# Design review: a nanobody against a bacterial DUF5659 protein

The surface under review belongs to a bacterial DUF5659 domain-containing protein. It spans a helical face, neighboring strands and loops near the N-terminus, with a mixture of hydrophobic, polar and charged side chains. The binder is a 113-residue nanobody (VHH).

Target sequence: MKNLPDQPETFSTADLGIAVFLITLGHELVRTNVIDQRRLVFHFRRKDNTDSLISKYLTGDAKAPAKKLFENYRSLRALAFAGTNNLK

Starting nanobody: QVQLQESGGGLVQAGGSLRLSCAASGNPFSYYILGWYRQAPGKEREFVAAIMYSGSTYYADSVKGRFTISRDNAKNTVYLQMNSLKPEDTAVYYCASILFDYWGQGTQVTVSS

Structure prediction before any mutation:
């Protein structure tokens, strides 16, 4: 039996599409930070279904409410631009 | 910074096999999901396969049963074993750190009839 690594408490991504998808499906965004001096990382509270949802996203089988998806895209894109333009 | 370096591409006859490797270096949190995408001329980049740190694997329908993704977490290396290759598998293959949108430079795979 293979030993699996412990799951981290947060699920973190710099991919805006994945972040928008997770927020739309009810994940809690707990914080953000900048990496590589230009990209925002989104940190979500991990849920039991996080890995399953990411799998569906990667294989093209994911579904989400369309209006909420667009609303969350606009919000997170604005947050990413603001965060990466902050020199602090 | 994360760096991804692919190797193993080349020219192979239809029906043949090829094994791609991708060595990852840098921040270890960026390796939770590693995968392969490919892009043929004039087409959009498409998902091929992904593997989670846990070992769970996922494949595009077009490669299921022919391609196998694996990883060596101690070496931070992901592999793509490609069997029963077809001319339509011809593309530049990119290794990716999927959650962090880091990409390799790509390796060319050409399958001749």
């Amino acid at each position: 039996m293979k030993n699996l690594p412990d799951q981290p408490e947060t699920f973190s991504t710099a991919d805006l599409g994945i972040a928008v998808f997770l927020i739309t499906l009810g994940h809690e965004l707990v914080r953000t930070n900048v990496i590589d001096q230009r990209r925002l990382v989104f940190h979500f509270r991990r849920k039991d279904n996080t890995d399953s949802l990411i799998s569906k996203y990667l294989t093209g089988d994911a579904k989400a409410p369309a209006k909420k998806l667009f609303e969350n895209y606009r919000s997170l894109r604005a947050l990413a631009f603001a965060g990466t333009n902050n020199l602090k | 910074q994360v760096q991804l370096q692919e190797s193993g591409g080349g020219l192979v006859q239809a029906g043949g096999s090829l094994r791609l490797s991708c060595a990852a270096s840098g921040n270890p949190f960026s390796y939770y999901i590693l995968g392969w995408y490919r892009q043929a001329p004039g087409k959009e980049r498409e998902f091929v396969a992904a593997i989670m740190y846990s070992g769970s694997t996922y494949y595009a329908d077009s490669v299921k049963g022919r391609f196998t993704i694996s990883r060596d977490n101690a070496k931070n290396t992901v592999y793509l074993q490609m069997n029963s290759l077809k001319p339509e598998d011809t593309a530049v293959y990119y290794c990716a750190s999927i959650l962090f949108d880091y990409w390799g430079q790509g390796t060319q795979v050409t399958v001749s009839s």

Every structure and binding effect described here is a computational prediction, with nothing measured. Each mutant is built on the best design so far, called the incumbent, and compared with it. Mutations always refer to the binder, and numbering runs sequentially along each chain, without an antibody numbering scheme.

## 1. M52N

M52N replaces a CDR2 methionine with a smaller, polar amide. The starting design has no reliable docking position, so Met52 has no assignable contacts. The variant is predicted to keep roughly the incumbent's affinity. Its placement is equally uncertain, and the starting design stays.

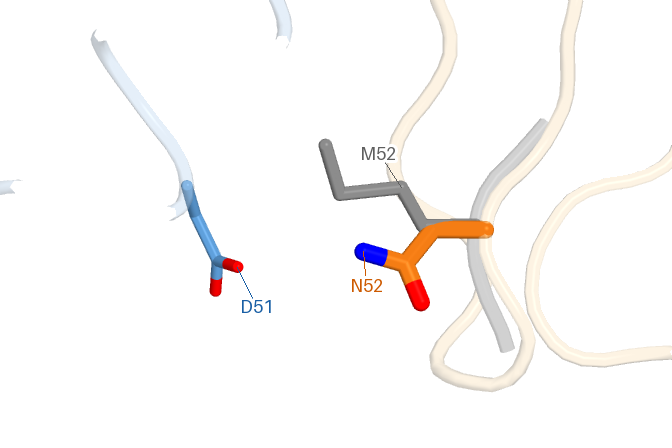
M52N near target Asp51, with the old side chain gray, the new one orange and target residues blue. Here and below, any dashes link polar atoms that lie close in one sampled model; the description keeps to bonds found in a majority of the models.

## 2. Y59K and Y102R

Two tyrosines without known partners, in CDR2 and CDR3, become positively charged. Predicted binding trails that of the incumbent. No dependable complex emerges to explain why, and both mutations are dropped.

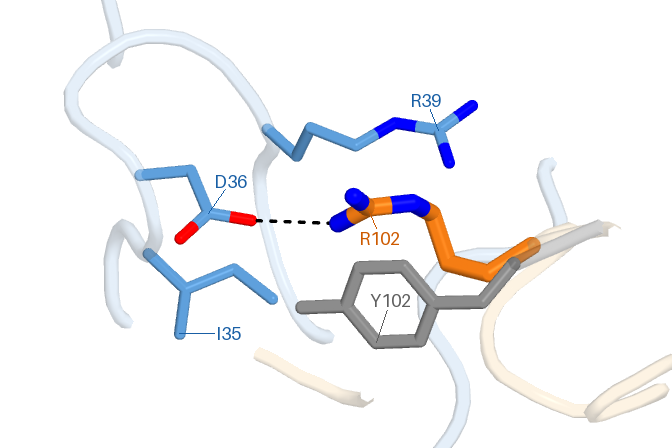
Y102R with target Ile35, Asp36 and Arg39.

## 3. I98Y

I98Y exchanges a branched CDR3 side chain, its contacts undefined, for a larger aromatic one. In a word, the prediction is worse. The ring may be too bulky, but that is a guess while the docking remains unresolved.

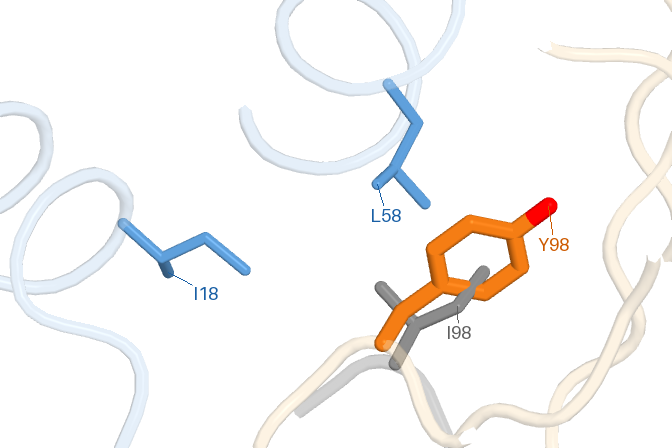
I98Y with target Ile18 and Leu58.

## 4. Y58H, F100Y and Y102R

This mutant puts histidine in CDR2 and, in CDR3, adds a hydroxyl to Phe100 and replaces Tyr102 with arginine. None of the original residues has an established partner. Computed affinity turns out lower. The binder still cannot be placed, and the loss cannot be assigned to one mutation.

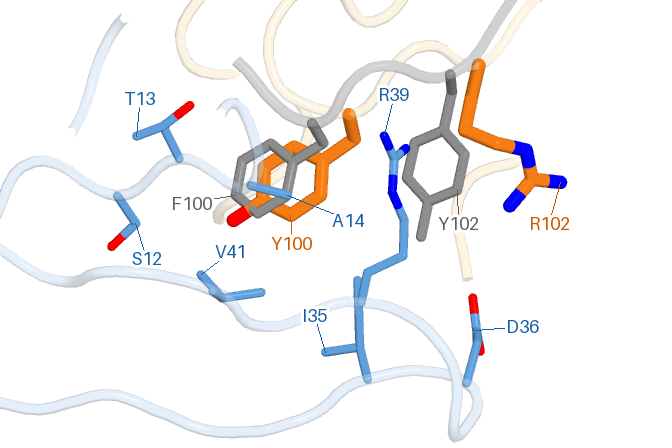
F100Y and Y102R with target residues including Ser12, Ile35, Asp36, Arg39 and Val41.

## 5. F100S and Y102S

The same CDR3 aromatics, still without defined contacts, both shrink to serine. This variant is expected to bind less tightly than the incumbent. Losing two rings plausibly removes useful packing surface, though there is no trustworthy structure to confirm it.

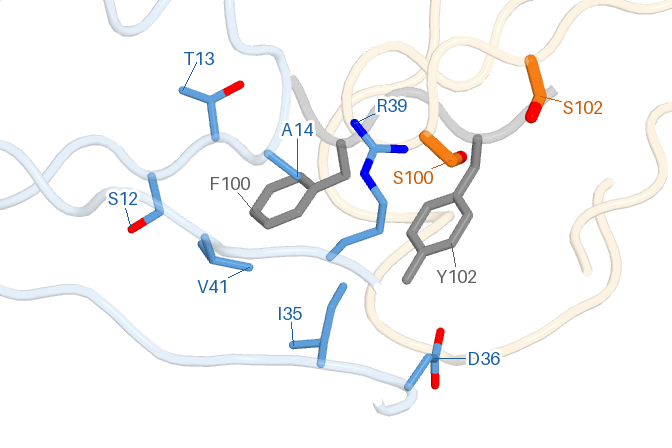
F100S and Y102S with target residues including Ala14, Ile35, Arg39 and Val41.

## 6. Y53D

Y53D swaps a CDR2 tyrosine of unknown role for a short acid. The variant is predicted to lose affinity. Its orientation is unsettled too, so contacts offer no explanation, and the starting design remains the incumbent.

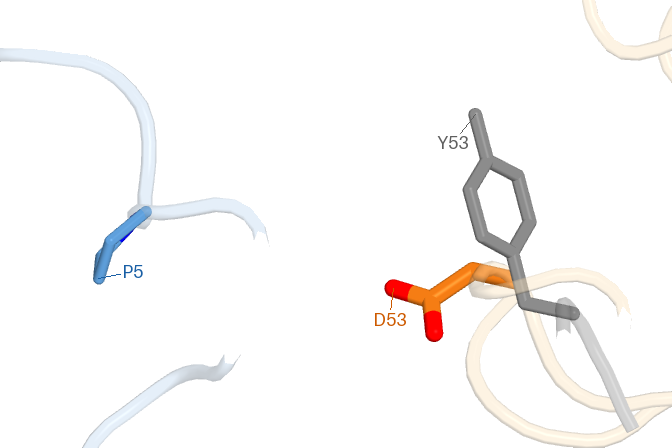
Y53D near target Pro5.

## 7. F29E

F29E replaces a CDR1 phenylalanine, which has no assignable contacts, with glutamate. Predicted binding surpasses the incumbent's. The nanobody now takes a credible position, with Glu29 hydrogen bonding to target Ser12. A polar partner for this strand residue may help settle the orientation. F29E is carried forward.

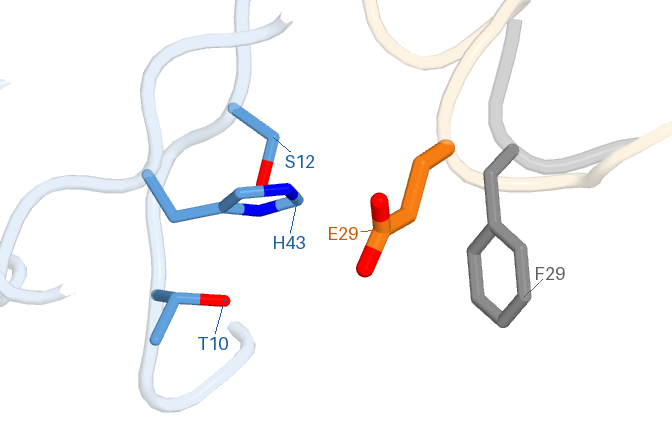
F29E with target Thr10, Ser12 and His43.

## 8. Y32F

Y32F removes the hydroxyl from a CDR1 tyrosine that packs against target Pro8 and Phe11 and hydrogen bonds to Asp51 and the Asp6 backbone. The computed verdict is worse. The complex loses its defined arrangement altogether. Since the ring is retained, the hydroxyl's hydrogen bonds probably help hold the binder in place.

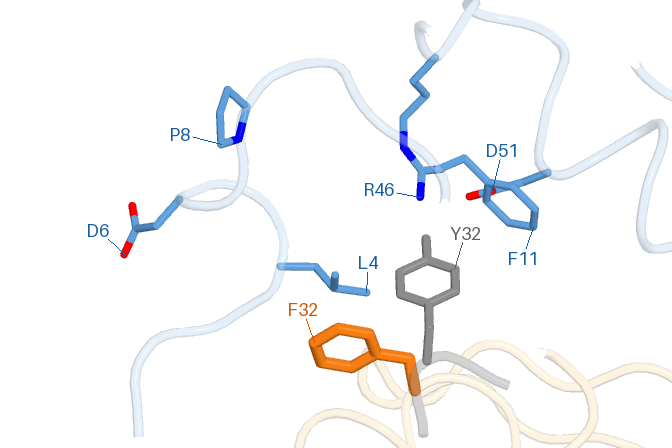
Y32F with target residues including Asp6, Pro8, Phe11 and Asp51.

## 9. I33M

I33M puts a longer, flexible side chain at a CDR1 position where isoleucine rests on target Leu58. Predicted affinity is essentially unchanged. Met33 reaches target Ile54 as well as Leu58, but binder Tyr32 loses its packing on target Phe11. These changes may cancel, and the incumbent stays.

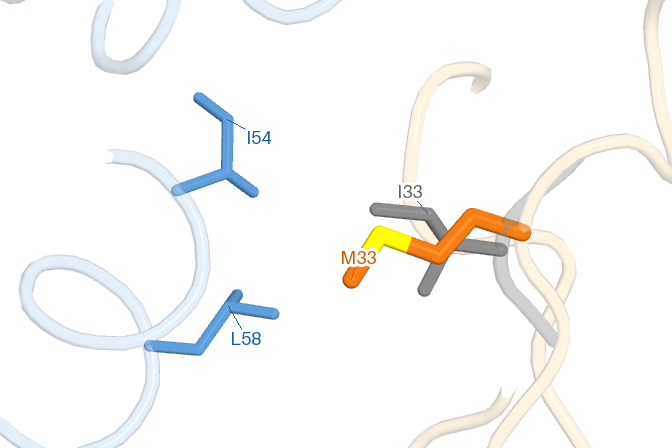
I33M with target Ile54 and Leu58.

## 10. I33W

I33W places a large indole at the same position, again replacing the isoleucine against target Leu58. This variant is modelled to bind more tightly than the incumbent. Trp33 lies along target Asp51, Ile54, Ser55 and Leu58, and a broad, rigid ring probably covers this helix better than either isoleucine or methionine.

Elsewhere, binder Asp101 gains a backbone hydrogen bond to target Arg39, while binder Tyr32 lets go of target Phe11 and binder Phe100 of target Ala14 and Ile35. I33W joins the incumbent.

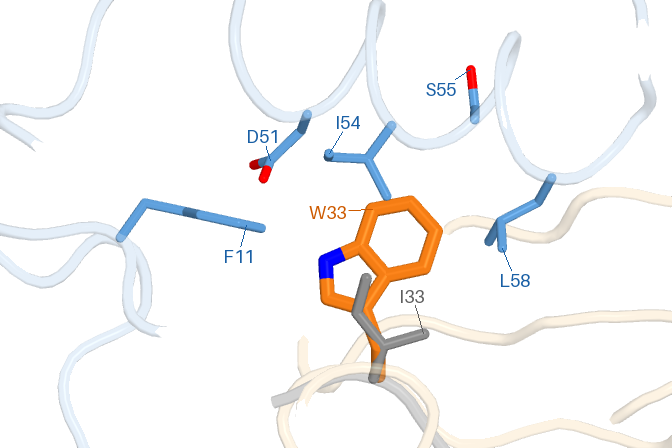
I33W with target Phe11, Asp51, Ile54, Ser55 and Leu58.

## 11. Y53R

Y53R introduces a positive charge in CDR2, where tyrosine packs against Leu4 near the target's N-terminus. The variant is expected to lose affinity. Arg53 still contacts Leu4 but finds no charged partner, so it may give up aromatic packing without compensation. The mutant is set aside.

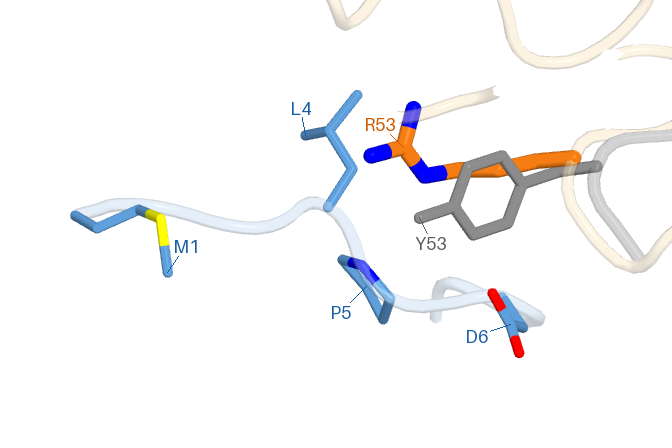
Y53R with target Met1, Leu4, Pro5 and Asp6.

## 12. S56T, Y58N and D101G

In CDR2, Ser56 has no persistent contact and Tyr58 packs on target Ser55. In CDR3, Asp101 hydrogen bonds through its backbone to target Arg39 but sits near the like charge of Asp15. With all three replaced, predicted binding resembles the incumbent's.

Thr56 remains unengaged, while Asn58 keeps the packing on target Ser55 and adds a hydrogen bond to it. Gly101 removes the charge and keeps the backbone bond. The contacts look favorable and do not explain the flat result. The incumbent is retained.

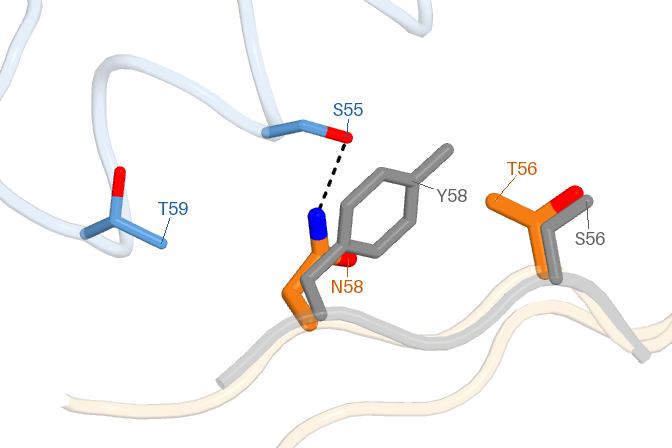
Y58N and S56T with target Ser55 and Thr59.

## 13. Y53R, S56T and Y58S

All three mutations fall in CDR2, where Tyr53 contacts target Leu4, Ser56 is unengaged and Tyr58 lies on target Ser55. In a word, the prediction is better.

Arg53 now forms a salt bridge with target Asp6 while still touching Leu4. Thr56 grazes target Asp51, and Ser58 hydrogen bonds to both the side chain and backbone of target Ser55. Binder Ser54 gains packing on target Asp6, and binder Phe100 regains target Ala14. Binder Tyr102 hydrogen bonds to target Arg39 as the backbone bond from binder Asp101 disappears.

Y53R alone was unfavorable, so its value appears to depend on its neighbors. A smaller residue at binder position 58 may let the loop settle where the salt bridge can form, but no mutant isolates that effect. All three are carried forward.

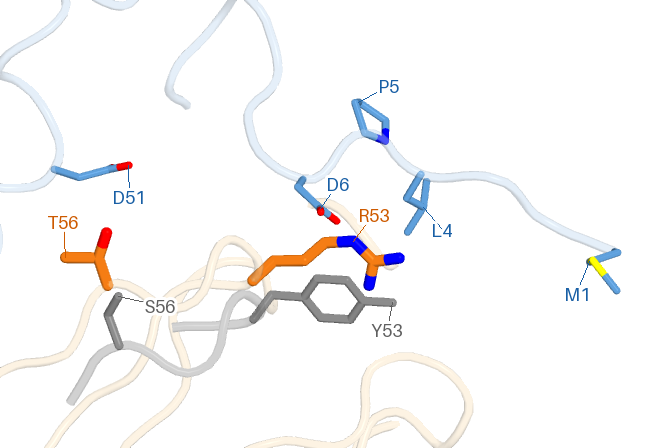
Y53R and S56T with target residues including Leu4, Asp6 and Asp51.

## 14. Y32V, T57R and Y59W

In the incumbent, Tyr32 packs on target Pro8 and hydrogen bonds to the Pro5 backbone. Thr57 and Tyr59 in CDR2 only brush target Ser55 and Thr59, respectively. Computed affinity after these mutations is much lower.

Val32 makes no lasting contact, and Arg57 and Trp59 remain peripheral. Binder Arg53 and Ser54 lose their hold on target Asp6, and binder Ser58 loses its bond to the target Ser55 backbone. Removing Tyr32 is a likely contributor, given Y32F, though the other mutations may share the cost.

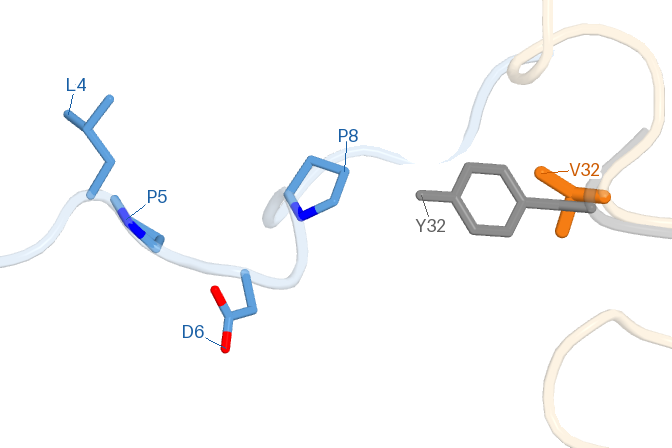
Y32V with target Leu4, Pro5, Asp6 and Pro8.

## 15. F100Y

F100Y adds a hydroxyl to the CDR3 ring that packs on target Ser12, Thr13, Ala14 and Val41, while its backbone bonds to Arg39. The variant is predicted to bind less tightly than the incumbent.

Tyr100 keeps the backbone bond and trades target Thr13 for Ile35, but its hydroxyl finds no partner. Binder Ser54 loses target Asp6, and binder Ser58 loses a hydrogen bond to target Ser55. An unpaired polar group may fit poorly here and shift the whole binder. Phenylalanine stays.

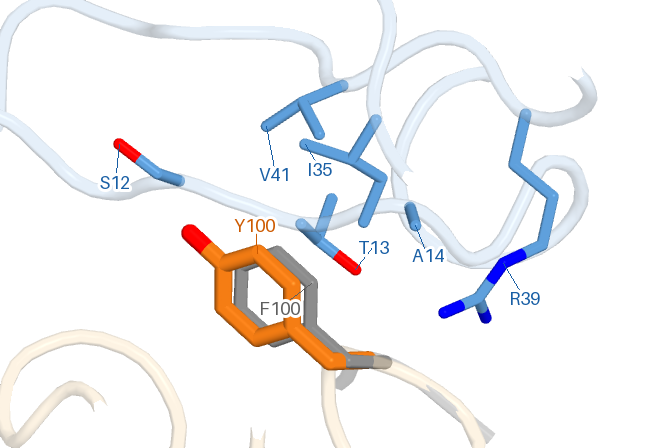
F100Y with target Ser12, Thr13, Ala14, Ile35, Arg39 and Val41.

## 16. Y32S and A50G

This mutant shortens Tyr32, which engages target Pro5 and Pro8, and Ala50 in CDR2, which lightly touches target Leu58. It is predicted to lose a great deal of affinity.

Ser32 only skims target Phe11, and Gly50 has no steady partner. Binder Trp33 loses target Asp51 and Ile54, and binder Pro28 loses target Leu4. New contacts, from binder Met52 to target Ile54 and from binder Ser54 to target Asp51, do not make up the difference. A hydroxyl on so short a side chain probably cannot stand in for tyrosine, although A50G may also contribute.

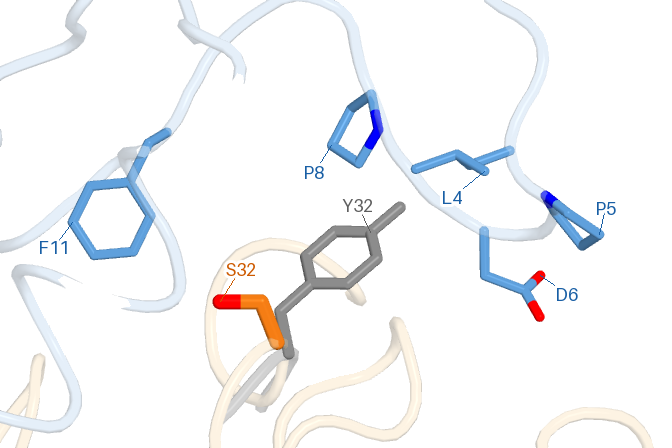
Y32S with target residues including Pro5, Pro8 and Phe11.

## 17. Y59Q and D101G

Both original residues are marginal: Tyr59 brushes target Thr59, and Asp101 brushes target Arg39. The variant's modelled binding surpasses that of the incumbent.

Gln59 stays peripheral and Gly101 has no stable contact, so the gain looks indirect. Binder Trp33 now hydrogen bonds to target Asp51, binder Thr56 packs against that aspartate, and the binder Thr57 backbone bonds to target Ser55. The pair may let the loops seat better on the helix. Neither can be credited alone, and both are kept.

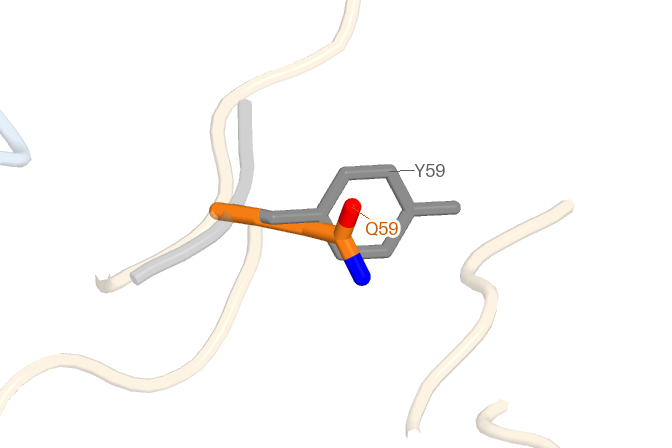
Y59Q, with no target residue close enough to be drawn.

## 18. M52S

M52S replaces the CDR2 methionine lying against target Asp51 with a small hydroxyl side chain. The computed verdict is better.

Ser52 hydrogen bonds to that aspartate. Binder Tyr32 gains packing on target Phe11 and Arg46 and a hydrogen bond to Arg46, while releasing the Pro5 backbone. Binder Glu29 loses its contacts with target Ser12. A compact donor probably suits the carboxylate better than methionine does. Asparagine, also a donor, made no predicted difference, but it was tried before the binder had a defined position. M52S is kept.

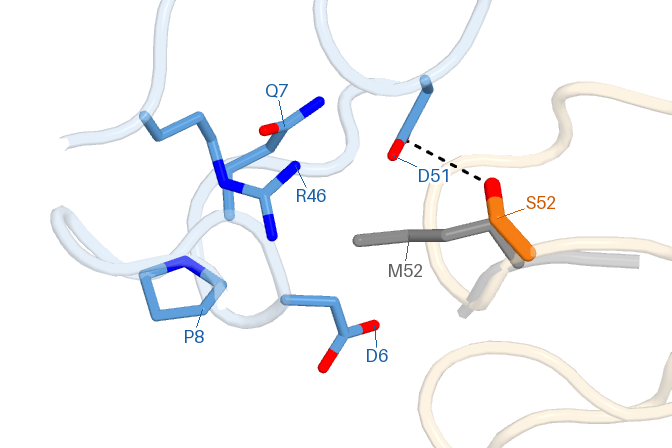
M52S with target Asp6, Gln7, Pro8, Arg46 and Asp51.

## What the predictions favor on this target

The best design is mutant 18, carrying F29E, I33W, M52S, Y53R, S56T, Y58S, Y59Q and D101G. Its predicted binding is far better than the starting design's, and its interface is confidently modelled.

Final nanobody: QVQLQESGGGLVQAGGSLRLSCAASGNPESYYWLGWYRQAPGKEREFVAAISRSGTTSQADSVKGRFTISRDNAKNTVYLQMNSLKPEDTAVYYCASILFGYWGQGTQVTVSS

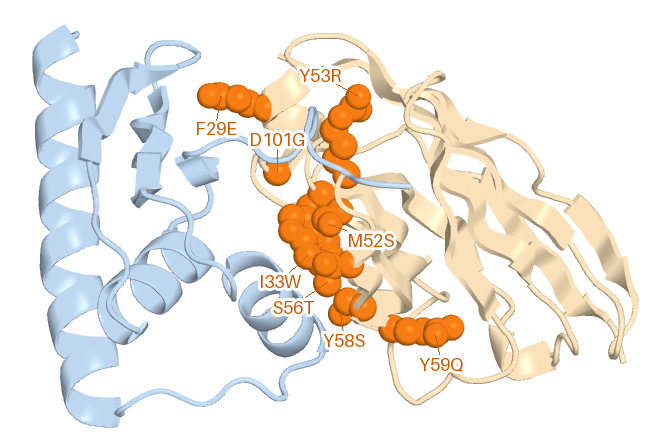
The whole final complex, with the target pale blue, the binder pale orange and side chains that differ from the start as orange spheres.

On the target helix, the predictions favor hydrogen-bond donors around Asp51, supplied by binder Tyr32, Trp33, Ser52 and Ser54. Trp33 also provides broad cover for target Phe11, Ile54 and Leu58, with binder Ile98 and framework Phe47 adding hydrophobic packing on Leu58. Target Ser55 is paired with binder Ser58 and the Thr57 backbone.

On the strands and adjoining loops, the models favor hydrophobic CDR3 side chains combined with backbone hydrogen bonds. Binder Leu99 packs on target Phe11, Thr13 and Ile18 and bonds along Thr13 to Asp15. Binder Phe100 covers target Ala14, Ile35 and Val41, and binder Tyr102 hydrogen bonds to target Asp36 and Arg39.

Binder Arg53 pairs with target Asp6, but is favored only alongside the other CDR2 mutations. Glu29 accompanies the first defined complex, yet its bond to target Ser12 does not persist.

The predictions argue against replacing binder Tyr32, even with phenylalanine, against adding a hydroxyl to Phe100, and against introducing Arg53 on its own.